User: The target is a hydrogenase maturation protease from Pseudomonadota.

Target sequence: MSVVVFAVGNPSRGDDALGPLLMAGLEQQARPGVHLVSDFQLQIEHALDLEGHQLALFIDAGTGTPAPFDFREIGPAATRPVSSHALAPEAVLQVYADIQRRPPPAAFVLCVCGEDFRLGEGLSPAAERNLAAARGHLERCLEQADPACWRRYIDSLAASELST

Starting minibinder: MKKEYREELNKISEIVYENFSPDGSDKILEIFRLLRELRKLLRDDDSDDGEDEKEFKKLYKELKKVFKEYIESVEDN

This is the structural model for those sequences.
Amino acid sequence: MSVVVFAVGNPSRGDDALGPLLMAGLEQQARPGVHLVSDFQLQIEHALDLEGHQLALFIDAGTGTPAPFDFREIGPAATRPVSSHALAPEAVLQVYADIQRRPPPAAFVLCVCGEDFRLGEGLSPAAERNLAAARGHLERCLEQADPACWRRYIDSLAASELST
Amino acid sequence: MKKEYREELNKISEIVYENFSPDGSDKILEIFRLLRELRKLLRDDDSDDGEDEKEFKKLYKELKKVFKEYIESVEDN
């Protein structure tokens, strides 16, 4: 199973480093069949990086994200406008579908809850806890890089929310 | 200078998206390939290599040409 993993964020802007930190861990592991793409933000040409993969994972951070992280499946969708903001992963999928004239790979977002994106700051204490939880989930996903498994993980996470 | 070029590439990406037309897919694919190569050259800057800078300038000139052609084709439709 071939997986492309995108990690976006600015490592110099506090909790915006969450994606890059998860990516750095993956880079050290050299997992077969896992292709890694890093950038400060998603760009339209990232649609090229989807080609040849059966599964895509977008790693990001957000202040509106439930702690410790949100994990969800996404599909192609046009978004407008995007000036001065990061391009949404759904738009990257849509561009791929439009250019290649075929469905994009099954795609998921792992968004880690962050609180402080100020320049030059390290991670907030809450973000460190959220990062640890997200890393465990990410590693579990990549051990079983299969869309059906990831959909079941989403169901399991939803069930766990009800038990709190 | 790298920050300034990165910002220019970001602007081109944004404008292509704002003016995205699937009918222009050959030009769009070429722009995407050039953008990816240019960003790779900016990330591989640990070598202060004059050949990387020379290659960057060559590809950047080509990107600007294809980008101009694409935008003109979209505006004419």

Model: Every structure here is modelled, and every effect on binding is predicted rather than measured.

User: What do R6→T in helix 1 and L35→F and R36→Y in helix 2 do?

Model: Binder R6 has no stable contact, L35 touches target E45, and R36 meets target L48 and pairs with D49. The modelled interaction gets weaker, so the start remains the working design. Y36 hydrogen-bonds to target D49, but helix 1 loses hydrogen bonds. Giving up the salt bridge may also hurt.

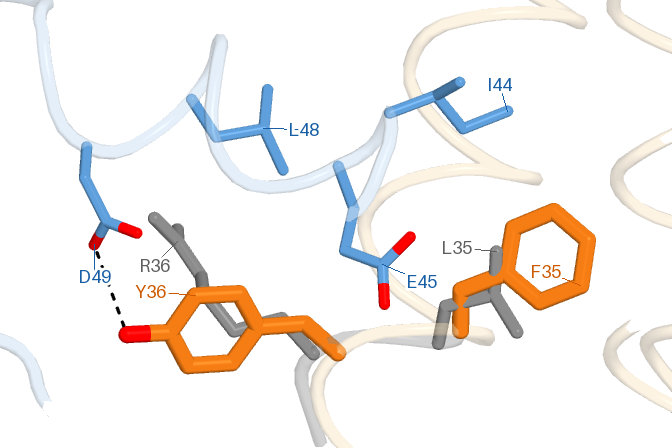
R36→Y and L35→F, with old side chains gray, new ones orange, and target I44, E45, L48 and D49 blue. Each close-up shows one of several predicted models, with close polar atoms joined by dashes; the text follows the consensus of the predictions, so the two can differ.

User: And R36→Y with F20→Y in the loop and I28→F in helix 2?

Model: F20 covers target V95, D98 and I99, I28 touches I99, and R36 pairs with D49. This is a poorer predicted binder. Y20 hydrogen-bonds to target D98 but leaves V95 and I99, while F28 keeps I99. Lost nonpolar contact and the missing R36 charge are plausible causes.

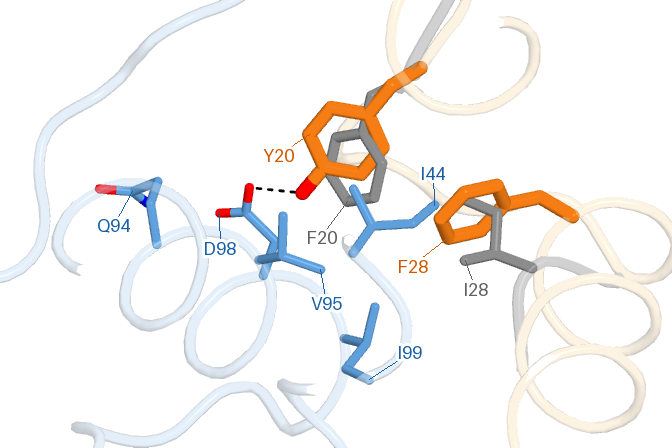
F20→Y and I28→F with target V95, D98 and I99.

User: What about Y17→L in helix 1 with F20→L?

Model: Y17 lies against target I44, L87, A91 and V95 and hydrogen-bonds to T79; F20 covers V95, D98 and I99. The modelled interaction gets stronger, making this the working design. L17 keeps only target I44, and L20 only V95, but binder S13, V16 and L35 now reach I44. Smaller side chains may let the helices settle around it.

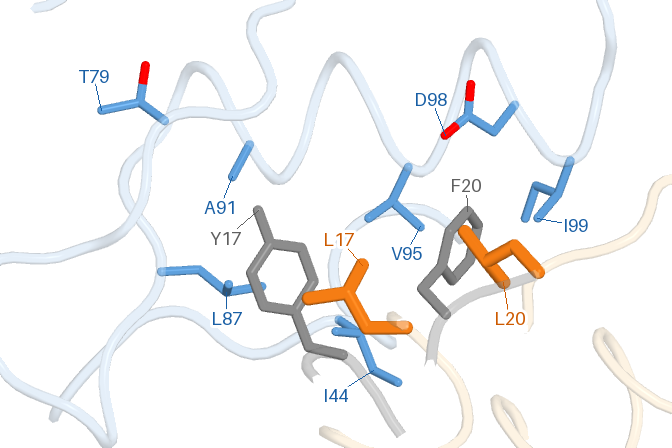
Y17→L and F20→L with target I44, T79 and V95.

User: How do V16→A in helix 1, L20→D, and F32→L in helix 2 fare?

Model: V16 touches target I44, L20 touches V95, and F32 spans I44, E45, L48, V95 and I99. Predicted binding weakens. A16 and D20 make no lasting contact, and L32 misses target V95, probably leaving the hydrophobic patch less covered.

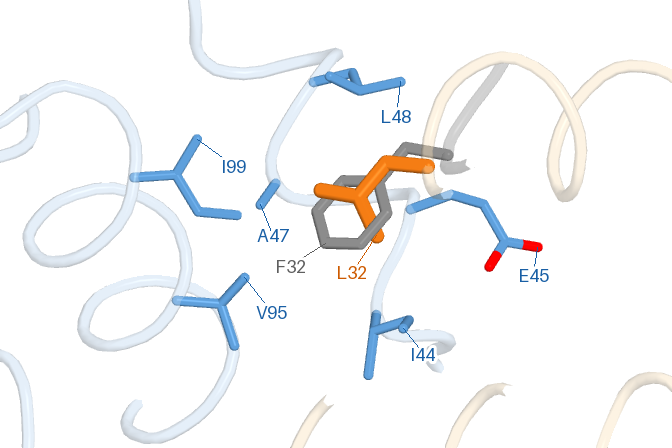
F32→L with target I44, L48, V95 and I99.

User: What follows from S13→L in helix 1, L20→A, and R39→K in helix 2?

Model: S13 rests on target I44 and L20 on V95, while R39 hydrogen-bonds to Q43 and forms a salt bridge with E45. The variant is a far poorer predicted binder. It cannot be placed reliably on the target, so contacts offer no explanation.

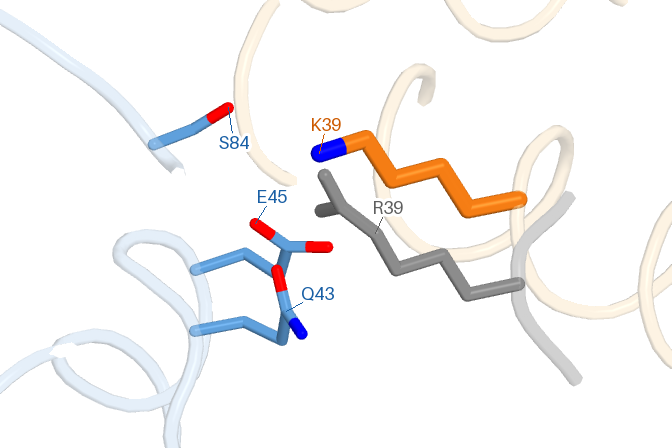
R39→K with target Q43, E45 and S84.

User: And E14→I in helix 1, with L29→Y and L35→I in helix 2?

Model: E14 has no regular partner, L29 grazes target L48, I99 and Q100, and L35 meets I44 and E45. A weaker modelled interaction results. Y29 gains packing and a hydrogen bond to target Q100, but I14 only brushes S84 and I35 only E45. Isoleucine, branching near the backbone, may fit position 35 poorly.

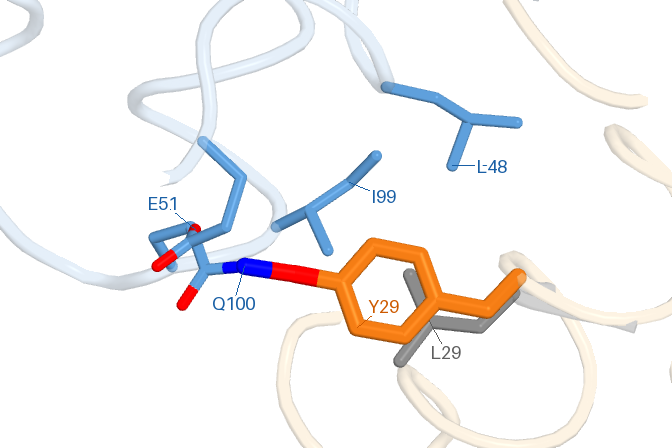
L29→Y with target L48, I99 and Q100.

User: What about S13→D, with R39→F and R43→K in helix 2?

Model: Binder S13 touches target I44, binder R39 engages target Q43 and E45, and binder R43 pairs with target D39. The modelled interaction gets much weaker. K43 keeps its salt bridge, but F39 offers only packing, and D13 sits near target E45. Replacing attraction with repulsion around that glutamate is the likely cost.

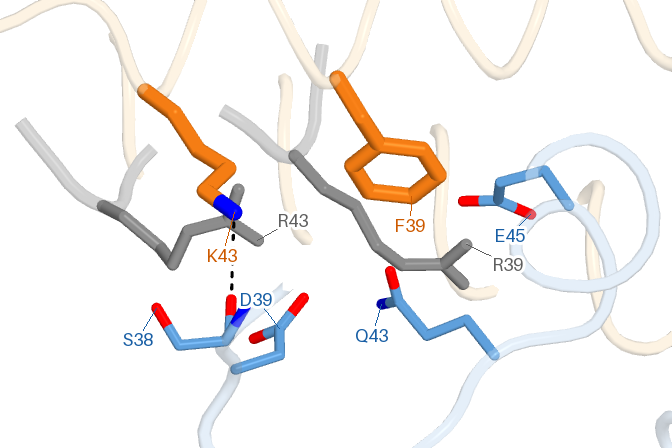
R39→F and R43→K with target D39, Q43 and E45.

User: What happens with P22→K in the loop, F32→Y and L35→Y?

Model: P22 skims target D98 and R101, F32 covers the hydrophobic patch, and L35 meets I44 and E45. Predicted binding is far weaker, and no dependable bound arrangement emerges. The tyrosines might crowd the interface, but there are no contacts to confirm that.

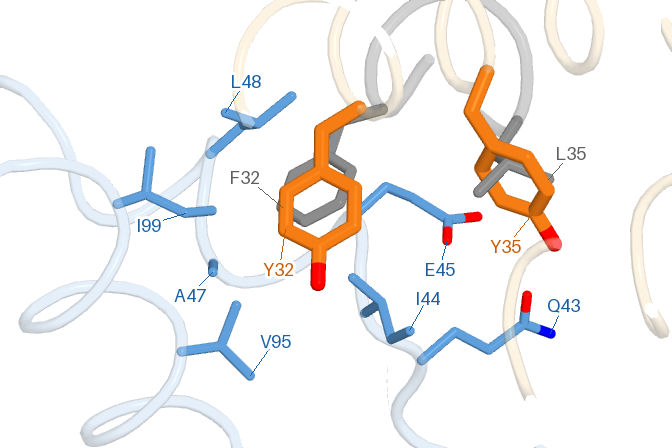
F32→Y and L35→Y with target I44, E45 and L48.

User: And L17→Y, P22→A and L29→K?

Model: L17 touches only target I44; P22 grazes D98 and R101, and L29 grazes L48, I99 and Q100. This better predicted binder becomes the working design. Y17 regains target L87, A91, V95 and the T79 backbone hydrogen bond. A22 meets target R101, while K29 lies along L48 and I99 and hydrogen-bonds to Q100. Broader coverage probably helps, suggesting that the earlier gain need not come from removing Y17.

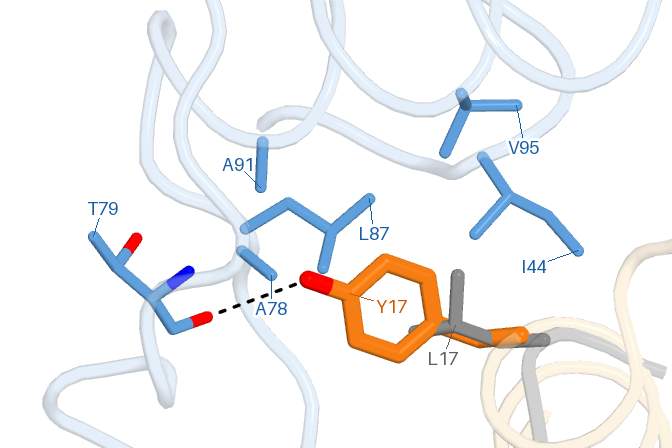
L17→Y with target I44, T79, L87, A91 and V95.

User: What about G24→L and N77→Q in loops, with the binder's D49→S in helix 3?

Model: None of these consistently touches the target. The modelled interaction gets stronger, and the working design takes all three. The new residues also stay off the interface, although binder A22 gains a backbone hydrogen bond with target D98, and R36 returns to target L48. Any effect seems indirect, and the contacts don't identify its source.

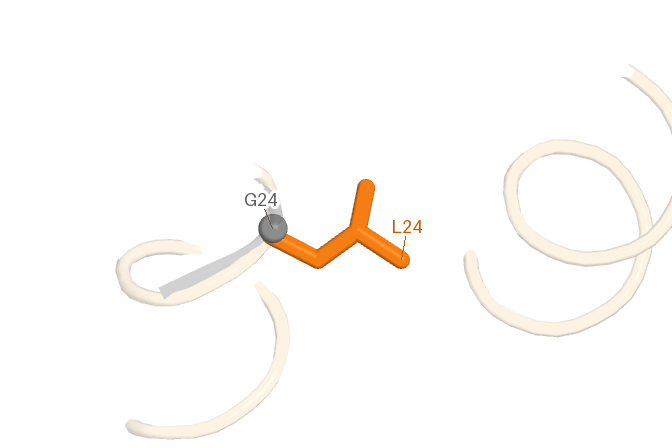
G24→L, with no target residue near enough to draw.

User: How do S21→G in the loop, I28→L and F32→L compare?

Model: S21 brushes target D98, I28 touches I99, and F32 spans the hydrophobic patch. They give a poorer predicted binder. L28 keeps target I99, but L32 again misses V95, G21 loses contact, and binder A22 releases target D98 and R101. Shorter reach and a looser loop may both contribute.

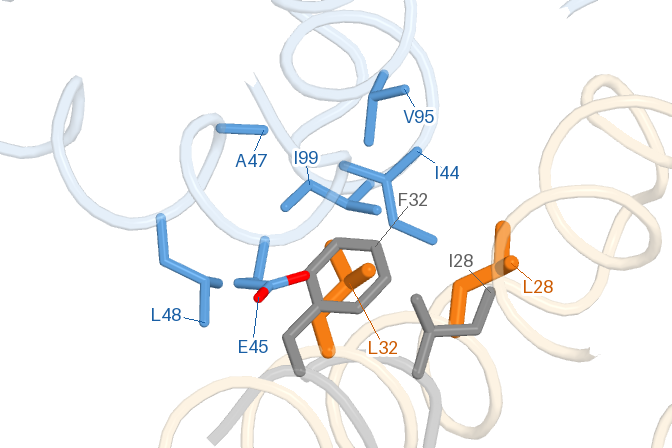
F32→L and I28→L with target I44, L48, V95 and I99.

User: And S13→Y, E14→H and L20→R?

Model: S13 touches target I44, E14 skims S84, and L20 meets V95 and D98. The modelled interaction weakens sharply. R20 forms a salt bridge with target D98 but leaves V95, and H14 has no stable partner. Y13 keeps target I44, while binder V16 loses it and Y17 loses its hydrogen bond. Added bulk may displace helix 1.

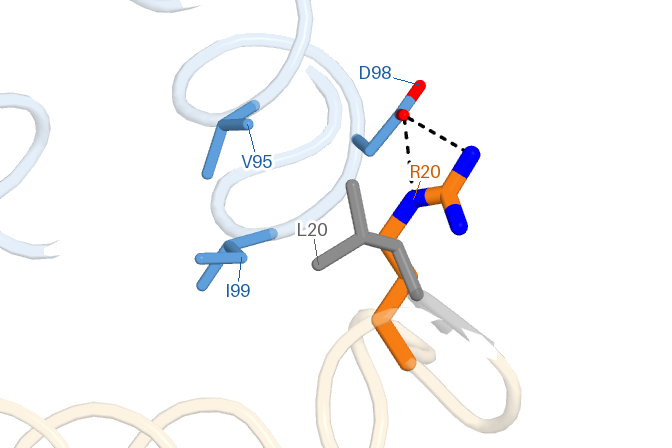
L20→R with target V95, D98 and I99.

User: What do Y5→R and E14→A in helix 1 and K65→E in helix 3 do?

Model: Only E14 reaches the target, lightly, at S84. Predicted binding is about unchanged, and the working design stays. None of the replacements holds a contact, which may explain the tolerance, although binder R36 slips off target L48.

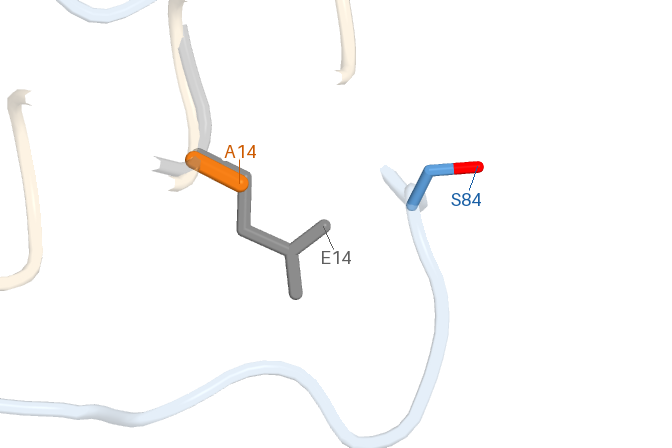
E14→A with target S84.

User: What about L20→Y, R36→Q and R39→L?

Model: L20 meets target V95 and D98, while R36 and R39 pair with target D49 and E45, respectively. The result is a much poorer predicted binder. Y20 hydrogen-bonds to target D98, and Q36 to D49 and the E45 backbone, but L39 hardly reaches E45. Neutral hydrogen bonds apparently don't make up for the lost salt bridges.

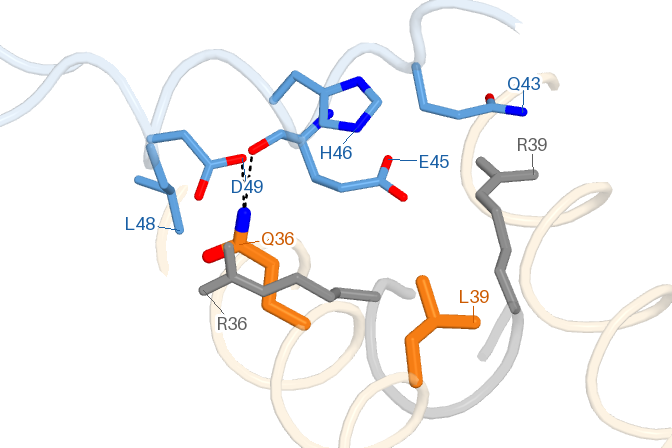
R36→Q and R39→L with target Q43, E45 and D49.

User: And E14→F, F32→L and L35→P?

Model: E14 grazes target S84, F32 covers the hydrophobic patch, and L35 touches I44. Here the modelled interaction gets far weaker. F14 gains target P81, S83 and S84, but L32 loses V95 and I99, and P35 shifts to E45. Proline lacks a backbone hydrogen-bond donor, so it may also distort helix 2.

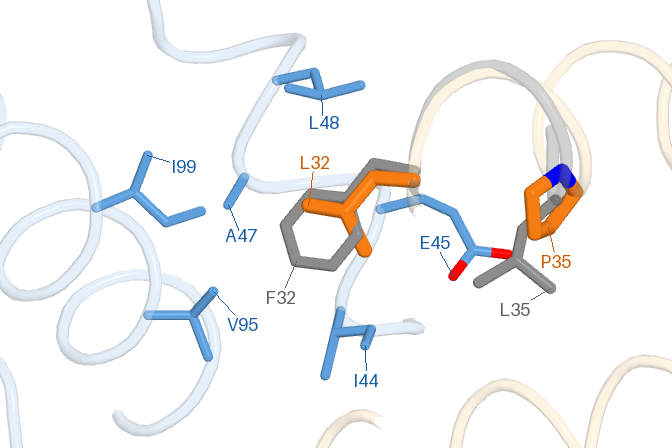
F32→L and L35→P with target I44, E45, V95 and I99.

User: Which design is best overall, and what does this target want?

Model: The best carries F20→L, P22→A, G24→L, L29→K, D49→S and N77→Q, with Y17 restored. It is a far better predicted binder than the start, with a confidently modelled interface.

Final sequence: MKKEYREELNKISEIVYENLSADLSDKIKEIFRLLRELRKLLRDDDSDSGEDEKEFKKLYKELKKVFKEYIESVEDQ

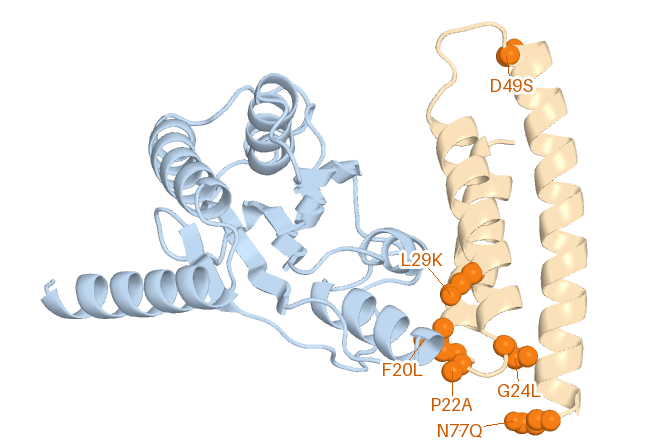
The final complex, with the target pale blue, the binder pale orange and side chains differing from the start as orange spheres.

The predictions favor nonpolar cover over target I44, L48, V95 and I99: phenylalanine at binder position 32, supported by aliphatic V16, L20, I28 and L35, with a small residue at 13. Binder Y17 and K29 extend that cover and add hydrogen bonds to target T79 and Q100, while small A22 sits against the target D98 backbone. Alongside, they favor positive charges, with binder R36, R39 and R43 facing target D49, E45 and D39, respectively.

They disfavor replacing binder R36, R39 or F32, bulk or negative charge at 13, charge at 20, and aromatic residues, isoleucine or proline at 35. Because every variant combines substitutions, these single-position preferences remain inferences.